Student: The target is an O-methyltransferase from Succinivibrionaceae. Where does the 85-residue minibinder sit on it?

Target sequence: MTQKNYNDISAVDALKTAQYLAVSPFIFQAVAAMKKKGLLSHFGKMSKNESVTKLELCEISGLNDYAVSVLIDLAVAADLVIRNDDNSFSPTKIIHYLANDRMTNVNFDFSSELCYEGLGYLTESLQTGTPKGLKVFTSSCSTIYPYLSSLPENARKAWFSFDHYYSDNVFSVMLPLVFKEKHFSHINDIGGNTGKFALAVAEYSKDTKVTIIDLPQQCELAKDNIRKHGLEDRIDTYPVNILEESAKLPNQGDLWWMSQFLDCFSMDQIEEILTMVYNAMSEDSMVAISEVFGDKQSNDIASLVIEANSLYFSSMANGVSRFYHSDEFVNLVEKIGFKVHRMMDHVGLAHTLLLLTK

Starting binder sequence: MRLTKEEVRKLGLDLLETIDIRGDWSVFVVFQEIITYVIRETKDEDVREELKEIQEEVFRLHFKGELDRNEVREYVRYLLEVLER

The two are predicted to dock like this:
């Protein structure tokens, strides 16, 4: 909940929130331990009228009385579970969300398995414009992106679950919205990676070709994936490092698609990329941008999650980007010379579809 | 953030307009924001108790993967009508 005025919150409620934040790392790690030892899922399966004893919690977790006492007493104090009059324990809605809500689980695992240790280097990352937290996993990469497949198993699962939940689920909704404008014969998929969007286009519109524009290494992976699906006659690649001074985009295509590509770059880099697209595109072609904007979320908790997850970009990923706000994005595209044809919020989980023309 | 009546009306209208393009979590959370406001602000105790029952049923159905968007539409229309009383 976003406070509008200093006096909107009581002194006692402000104190409670401040103390909660001060001890939140202890609470977070207690939840992580409960998850790891099967206690979280156990409470998640219980109805509000059921209870469990501490002895049963010891049996479920394999932990001794001391260890369960440490976890459960904190869980009671943090309102995750209820201590009943007979000293048994019952779930709350809070632990039910922690155990069973897909969004909460994706964010918890992302925080716990990928970001927790590396966020200890957030200040240094902000001061240097480099992802200092990445050193938790590798000293050989300047950004996380070439290292993603080499992450330890649990961190890799967390990253790809986050990516799938926030990105891949939206293509089936986005394509009808984009094609509502007109039929597109040739889509340039900038940052298309291994070709997931290109494959979705090929299935959605049999008359549409796709060119995947990405780094040479990514284009080779995309070619393998396209060949496995038998789509070489409809999907090709255009290898380029779009940030190189000599970079040139193809002079073809009636739609230029960028899905969660631009949030990997600084605003100066985004200006360079979009200027290059502007100069390459024909007068009657369009740009479609799919991004998660912090200012376009349906409610305050969704906004909080997006703003918090931006620290991943700072500390772990690249040190220069974030989930941007739509107003700064729109100002930039208009500065370049684009017209905002349509802006559609609330697409899928958290996305805005921004359609541009020259 | 403390939502105003006008902000809740906008959430309800936006949800109705976009319900078919939203993900399940987005539908559920926005619905819970709207119904929580209306439960708190309604002066009709019979309506309040009815809405509390609806809120708990939507919660249960969501976690079972059985929440129907047509039912959510009807509930949101009802909530918007109650909001204006």
């Amino acid at each position: 909940m976003t406070q509008k005025n200093y006096n909107d919150i009581s002194a006692v409620d402000a104190l409670k929130t401040a103390q909660y934040l001060a001890v939140s790392p202890f609470i977070f790690q207690a939840v992580a331990a409960m998850k790891k030892k099967g206690l979280l899922s156990h409470f998640g399966k219980m109805s509000k009228n059921e209870s469990v004893t501490k002895l049963e919690l010891c049996e479920i977790s394999g932990l001794n009385d001391y260890a369960v006492s440490v976890l459960i007493d904190l869980a009671v104090a943090a309102d995750l579970v209820i201590r009943n009059d007979d000293n048994s324990f019952s779930p709350t809605k809070i632990i039910h969300y922690l155990a069973n809500d897909r969004m909460t689980n994706v964010n918890f695992d992302f925080s716990s398995e990928l970001c927790y240790e590396g966020l200890g280097y957030l200040t240094e990352s902000l001061q240097t414009g480099t992802p200092k937290g990445l050193k938790v996993f590798t000293s050989s990469c300047s950004t996380i992106y070439p290292y993603l497949s080499s992450l330890p198993e649990n961190a890799r699962k967390a990253w790809f679950s986050f990516d799938h939940y926030y990105s891949d689920n939206v293509f089936s909704v986005m394509l009808p919205l984009v094609f509502k404008e007109k039929h597109f014969s040739h889509i340039n998929d900038i940052g298309g990676n291994t070709g997931k969007f290109a494959l979705a286009v090929a299935e959605y519109s049999k008359d549409t070709k796709v060119t995947i524009i990405d780094l040479p290494q990514q284009c080779e992976l995309a070619k393998d994936n396209i060949r496995k699906h038998g789509l070489e006659d409809r999907i090709d690649t255009y290898p380029v490092n779009i940030l190189e001074e000599s970079a040139k985009l193809p002079n073809q295509g009636d739609l230029w698609w960028m899905s969660q590509f631009l949030d990997c770059f600084s605003m100066d880099q985004i200006e360079e990329i979009l200027t290059m697209v502007y100069n390459a595109m024909s007068e009657d072609s369009m740009v479609a941008i799919s991004e998660v904007f912090g200012d376009k979320q349906s409610n305050d908790i969704a906004s909080l999650v997006i703003e918090a997850n931006s620290l991943y970009f700072s500390s772990m990923a690249n040190g220069v980007s974030r989930f941007y706000h739509s107003d700064e994005f729109v100002n930039l595209v208009e500065k370049i010379g684009f017209k905002v044809h349509r802006m559609m919020d609330h697409v899928g989980l958290a996305h805005t579809l921004l359609l541009l023309t020259k | 953030m403390r939502l105003t009546k006008e902000e809740v009306r906008k959430l309800g209208l936006d949800l109705l307009e976009t319900i078919d393009i939203r993900g399940d979590w987005s539908v559920f959370v926005v619905f819970q924001e709207i119904i929580t406001y209306v439960i708190r602000e309604t002066k009709d105790e019979d309506v309040r108790e009815e809405l509390k029952e609806i809120q708990e049923e939507v919660f249960r159905l969501h976690f079972k993967g059985e929440l129907d968007r047509n039912e959510v539409r009807e509930y949101v229309r009802y909530l918007l009508e109650v909001l204006e009383r």

Tutor: The site spans a largely helical stretch from target Lys93 to Met103, a hydrophobic patch at Val173 and Leu177, the segments around Ser298 and Gly348, and the N-terminus. Every structure and effect on binding here is a computational prediction, not a measurement.

Student: Binder Phe28, in helix 2, rests against target Tyr97. Would the Phe28 to His variant bind less well than the starting sequence?

Tutor: No, it is predicted to bind far better, and it becomes the parent sequence. His28 keeps the contact with Tyr97 and adds a hydrogen bond, so a polar ring probably suits this partner. Elsewhere, binder Val29 meets target Ile301 and binder His62 hydrogen-bonds to target Asp101, while binder Glu56 loses its salt bridge to target Lys93.

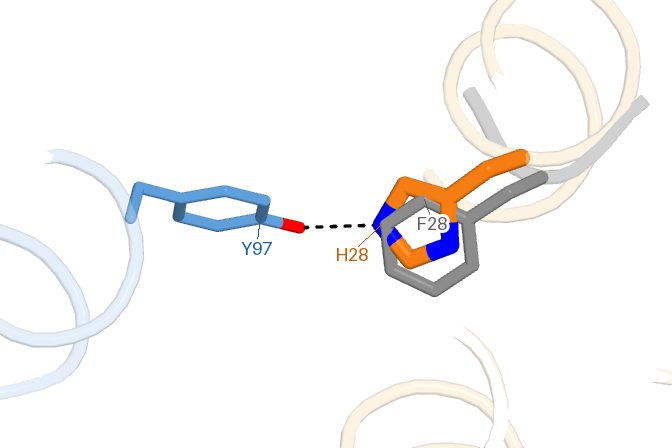
Phe28 to His beside target Tyr97, with the old side chain gray, the new one orange and the target blue. Here and below, any dashes link polar atoms that lie close in one sampled model; the discussion ignores those that don't recur across predictions.

Student: In the loop after helix 1, binder Arg22 lies against target His346, and Gly23 shares a backbone hydrogen bond with target Gly348. Does Arg22 to Gln with Gly23 to Trp gain affinity?

Tutor: No, predicted affinity falls sharply, so the parent sequence stays. Gln22 touches His346 and Gly348, but Trp23 only grazes Gly348 and loses the backbone bond. Binder Ile21 also slips off target Leu177 and His346. The loop may need glycine's small size and flexibility, though the mutations are not separated.

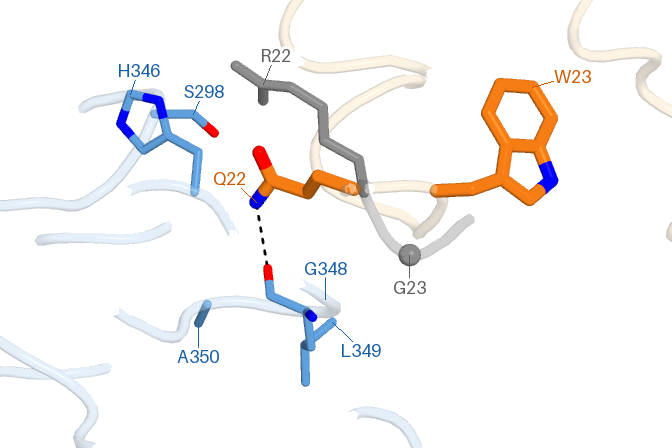
Arg22 to Gln and Gly23 to Trp near target Ser298, His346 and Gly348.

Student: Binder Glu33 touches target Asn299, and Phe63, in helix 3, covers target His96, Tyr97, Asn100 and Asp101. Assess whether Glu33 to Leu with Phe63 to Leu damages binding.

Tutor: It doesn't; modelled binding improves, and both mutations join the parent sequence. Each leucine keeps its predecessor's partners, and binder Glu56 regains its bridge to target Lys93. Leucine may fit more comfortably, but neither mutation can take the credit alone.

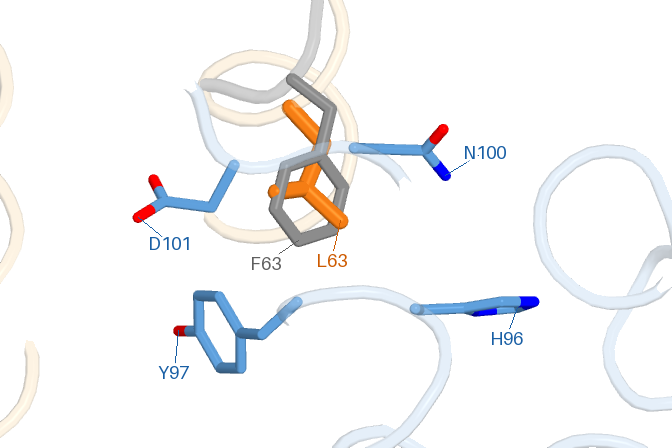
Phe63 to Leu among target His96, Tyr97, Asn100 and Asp101.

Student: Binder Arg69, in helix 4, has no lasting contact with the target. Would the Arg69 to Tyr variant bind less well than the parent sequence?

Tutor: No, it is expected to bind about as well, and Arg69 stays. Tyrosine finds no steady partner either, presumably because this position lies outside the interface.

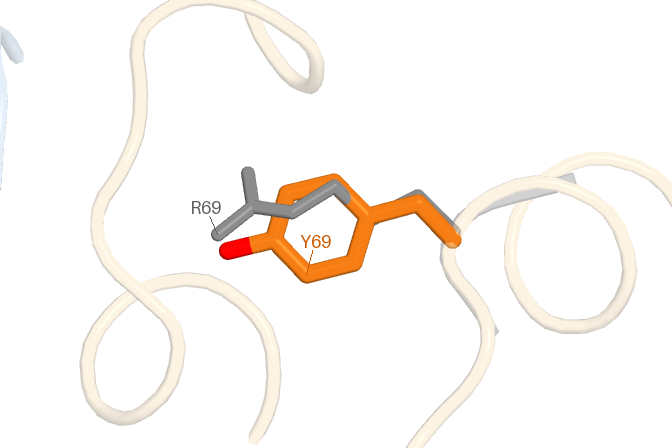
Arg69 to Tyr, with no target residue near enough to draw.

Student: Binder Ile21 nestles against target Val173 and Leu177 and bonds to the Gly348 backbone, while binder Leu63 covers the patch around target Tyr97. Is Ile21 to Leu with Leu63 to Pro a gain in affinity?

Tutor: No, it reduces computed affinity, and neither is kept. Leu21 preserves those contacts, but Pro63 touches only target Asn100. Proline is the likelier cause, since it covers less surface and can distort a helix, though this pairing cannot prove it.

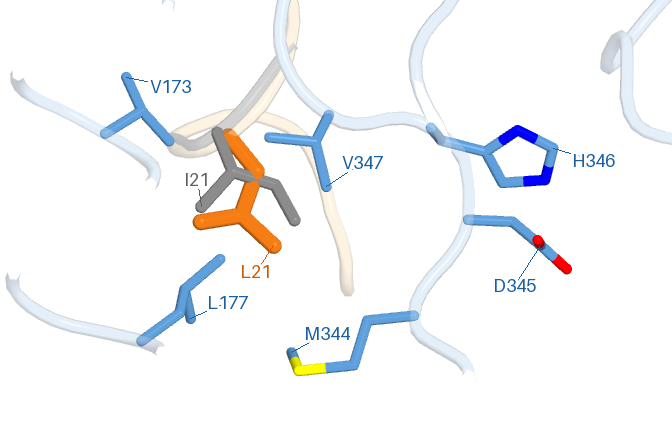
Ile21 to Leu near target Val173, Leu177 and His346.

Student: Binder Arg22 leans on target His346. Assess whether Arg22 to His damages binding.

Tutor: It doesn't; predicted binding is stable, and Arg22 stays. His22 hydrogen-bonds to target Ser298 and the backbones of His346 and Gly348, while binder Leu33 loses target Asn299. The added bonds bring no clear benefit. This tolerance hints that Trp23 is the larger problem in the earlier loop variant.

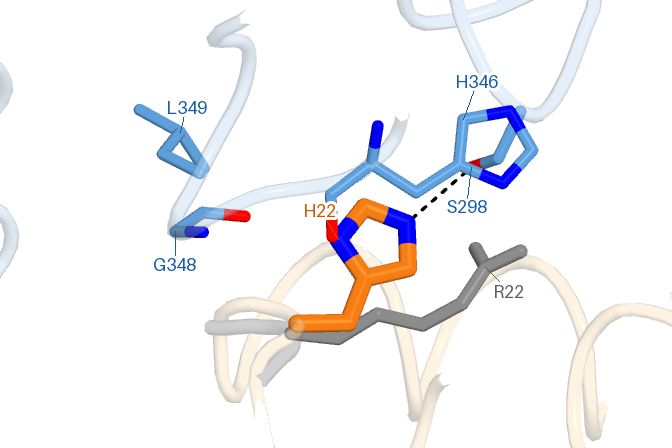
Arg22 to His near target Ser298, His346 and Gly348.

Student: Binder Leu63 contacts target His96, Tyr97, Asn100 and Asp101. Would the Leu63 to Arg variant bind less well?

Tutor: Yes, far less well by prediction, so leucine remains. Arg63 hydrogen-bonds to His96 and still touches Asn100, but leaves Tyr97 and Asp101. A long, charged side chain seems a poor replacement for nonpolar cover over this patch.

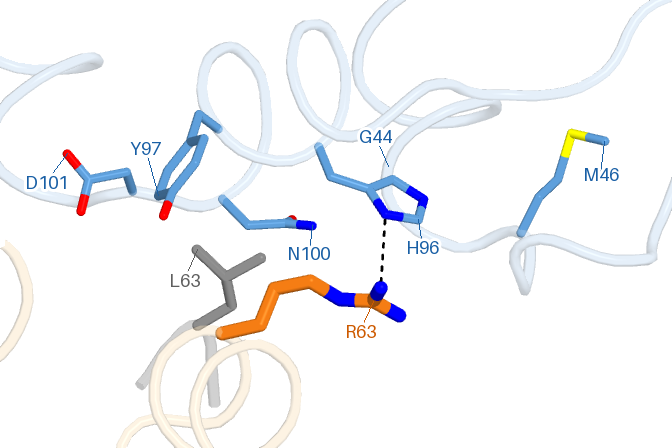
Leu63 to Arg near target His96, Tyr97, Asn100 and Asp101.

Student: Binder Arg2 touches target Met1, and binder Val30 just brushes target Ser298 and Asn299. Does Arg2 to Lys with Val30 to Trp raise affinity?

Tutor: No, modelled affinity drops, and the parent sequence stands. Lys2 has no stable partner. Trp30 hydrogen-bonds to Ser298, but binder Val29 and Leu33 lose target Ile301 and Asn299, respectively. The bulky ring may displace its helix 2 neighbors, although the loss at position 2 could also matter.

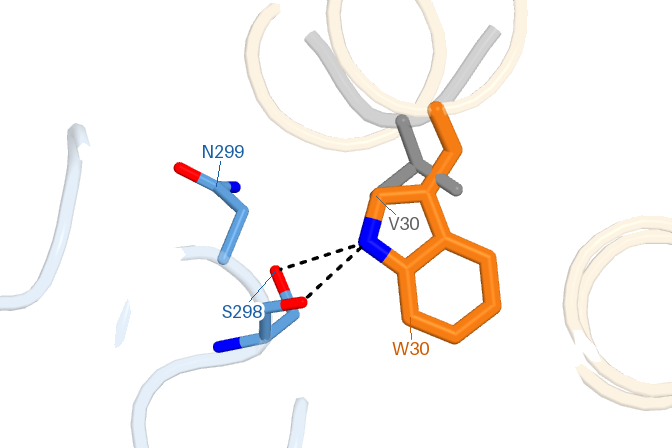
Val30 to Trp beside target Ser298 and Asn299.

Student: Binder Phe59, in helix 3, lies across target Lys93 and Tyr97. Assess whether Phe59 to Asp damages binding.

Tutor: It does; predicted binding suffers, so Phe59 is retained. Asp59 hydrogen-bonds to Tyr97 but no longer reaches Lys93. Binder Glu56 switches its salt bridge from target Lys93 to Lys48, and binder Leu63 loses target His96. The ring's broad nonpolar face is probably worth more than the new bond.

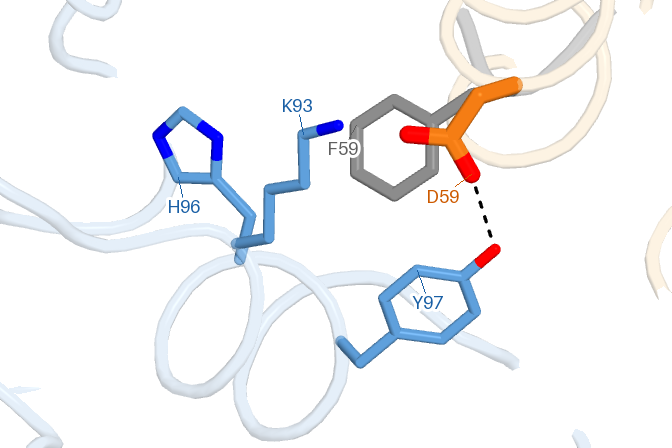
Phe59 to Asp near target Lys93, His96 and Tyr97.

Student: Binder Leu11, in helix 1, only skims target Ser298. Would the Leu11 to Lys variant bind less well?

Tutor: No, about as well in the prediction, and Leu11 stays. Lys11 hydrogen-bonds to the Ser298 backbone, and binder Arg22 to target His346. Such bonds may do little more than replace bonds to water.

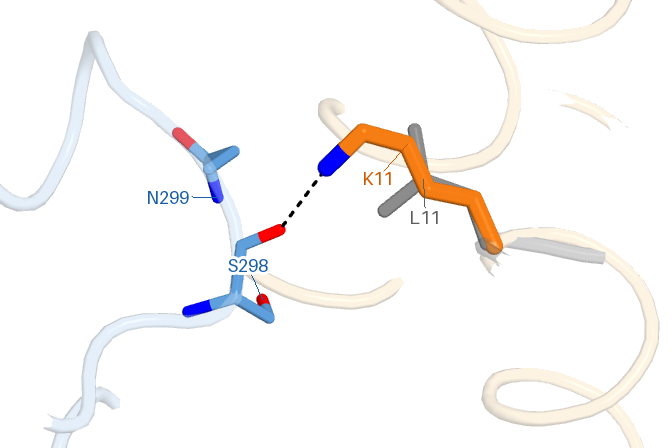
Leu11 to Lys near target Ser298 and Asn299.

Student: Binder His28 hydrogen-bonds to target Tyr97, and binder His62 to target Asp101. Is His28 to Val with His62 to Glu a gain-of-affinity pair?

Tutor: No, it lowers expected affinity, so both histidines remain. Val28 has no persistent target contact, and Glu62 puts a negative charge beside Asp101. The lost ring contact and the repulsion could each contribute.

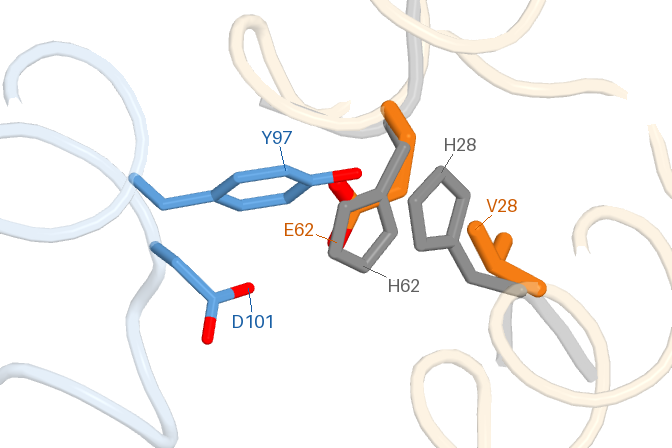
His28 to Val and His62 to Glu beside target Tyr97 and Asp101.

Student: Binder Met1 touches target Met1, Asp300 and Ile301, and binder Glu56 pairs with target Lys93. Assess whether Met1 to Arg with Glu56 to Met damages binding.

Tutor: It doesn't; computed binding holds steady, and the parent sequence is unchanged. Arg1 makes a backbone hydrogen bond with target Met1 and touches Thr2 and the like-charged Lys4. Met56 only grazes target Lys48 and Lys93. The salt bridge looks dispensable, unless the mutations offset each other.

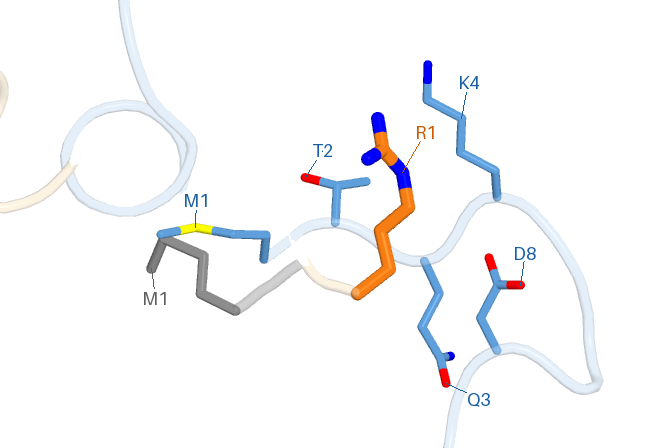
Met1 to Arg near target Met1, Thr2 and Lys4, with the old binder overlaid on the new pose.

Student: Binder His62, in helix 3, bonds to target Asp101. Would the His62 to Tyr variant bind less well?

Tutor: No, it is predicted to bind about as well, and His62 stays. Tyr62 keeps a hydrogen bond to Asp101 and also rests on target Tyr97. Either polar ring apparently serves.

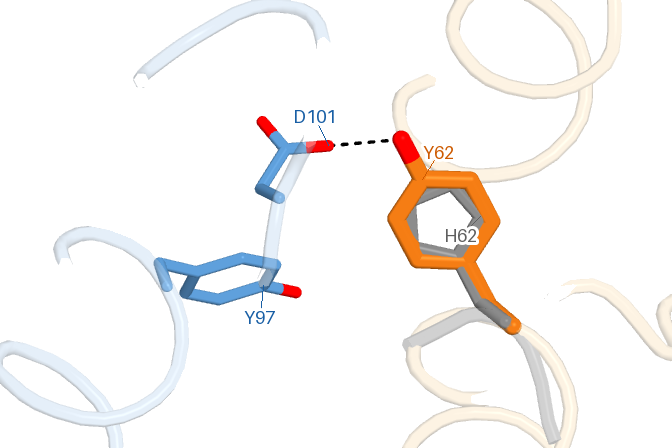
His62 to Tyr beside target Tyr97 and Asp101.

Student: Binder Met1 sits against target Met1, Asp300 and Ile301. Is Met1 to Leu a gain-of-affinity mutation?

Tutor: No, modelled affinity is essentially unchanged, so methionine remains. Leu1 trades those partners for target Ile9, suggesting an adaptable chain end.

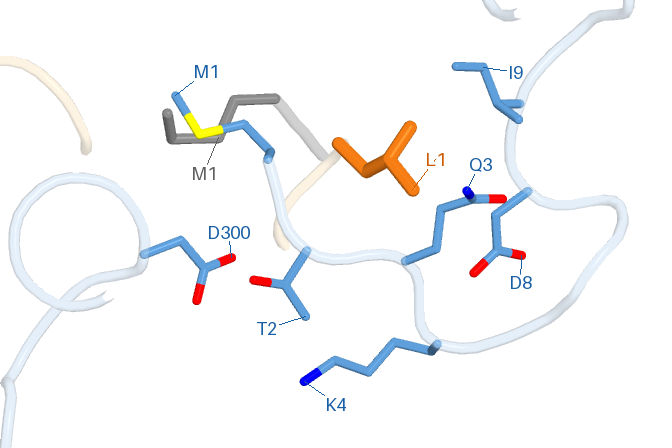
Met1 to Leu near target Met1, Ile9 and Asp300.

Student: Which design is best overall?

Tutor: The one carrying Phe28 to His, Glu33 to Leu and Phe63 to Leu. It is predicted to bind far better than the start, with a confidently modelled interface.

Final binder sequence: MRLTKEEVRKLGLDLLETIDIRGDWSVHVVFQLIITYVIRETKDEDVREELKEIQEEVFRLHLKGELDRNEVREYVRYLLEVLER

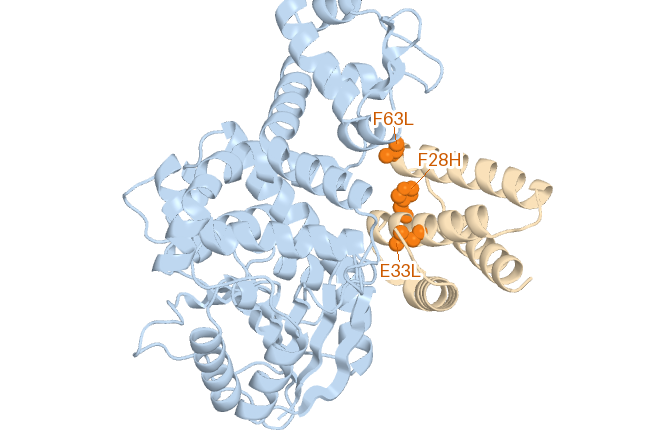
The whole final complex, with the target pale blue, the binder pale orange and the side chains that differ from the start as orange spheres.

Student: What does this target want from a binder?

Tutor: The predictions favor a mix of polar rings and nonpolar cover around target Tyr97. On the binder, that means histidine at 28, phenylalanine at 59, leucine at 63, and histidine or tyrosine at 62 to hydrogen-bond with target Asp101.

They also favor a branched hydrophobic residue at binder 21, against target Val173 and Leu177, and glycine at 23, against the target Gly348 backbone. Binder Trp25 bonds to target Asp101 and lies against Met103, Ile301, Ala302 and Leu349, so it looks central, though no variant tests it. The contribution of binder Leu33 is unresolved, while positions 1, 11, 22, 56 and 69 tolerate some change.

The predictions argue against aspartate at binder 59 and arginine at 63, even though both make new hydrogen bonds. Less certainly, because these mutations come in pairs, they disfavor tryptophan at 23 or 30, valine at 28, glutamate at 62 and proline at 63.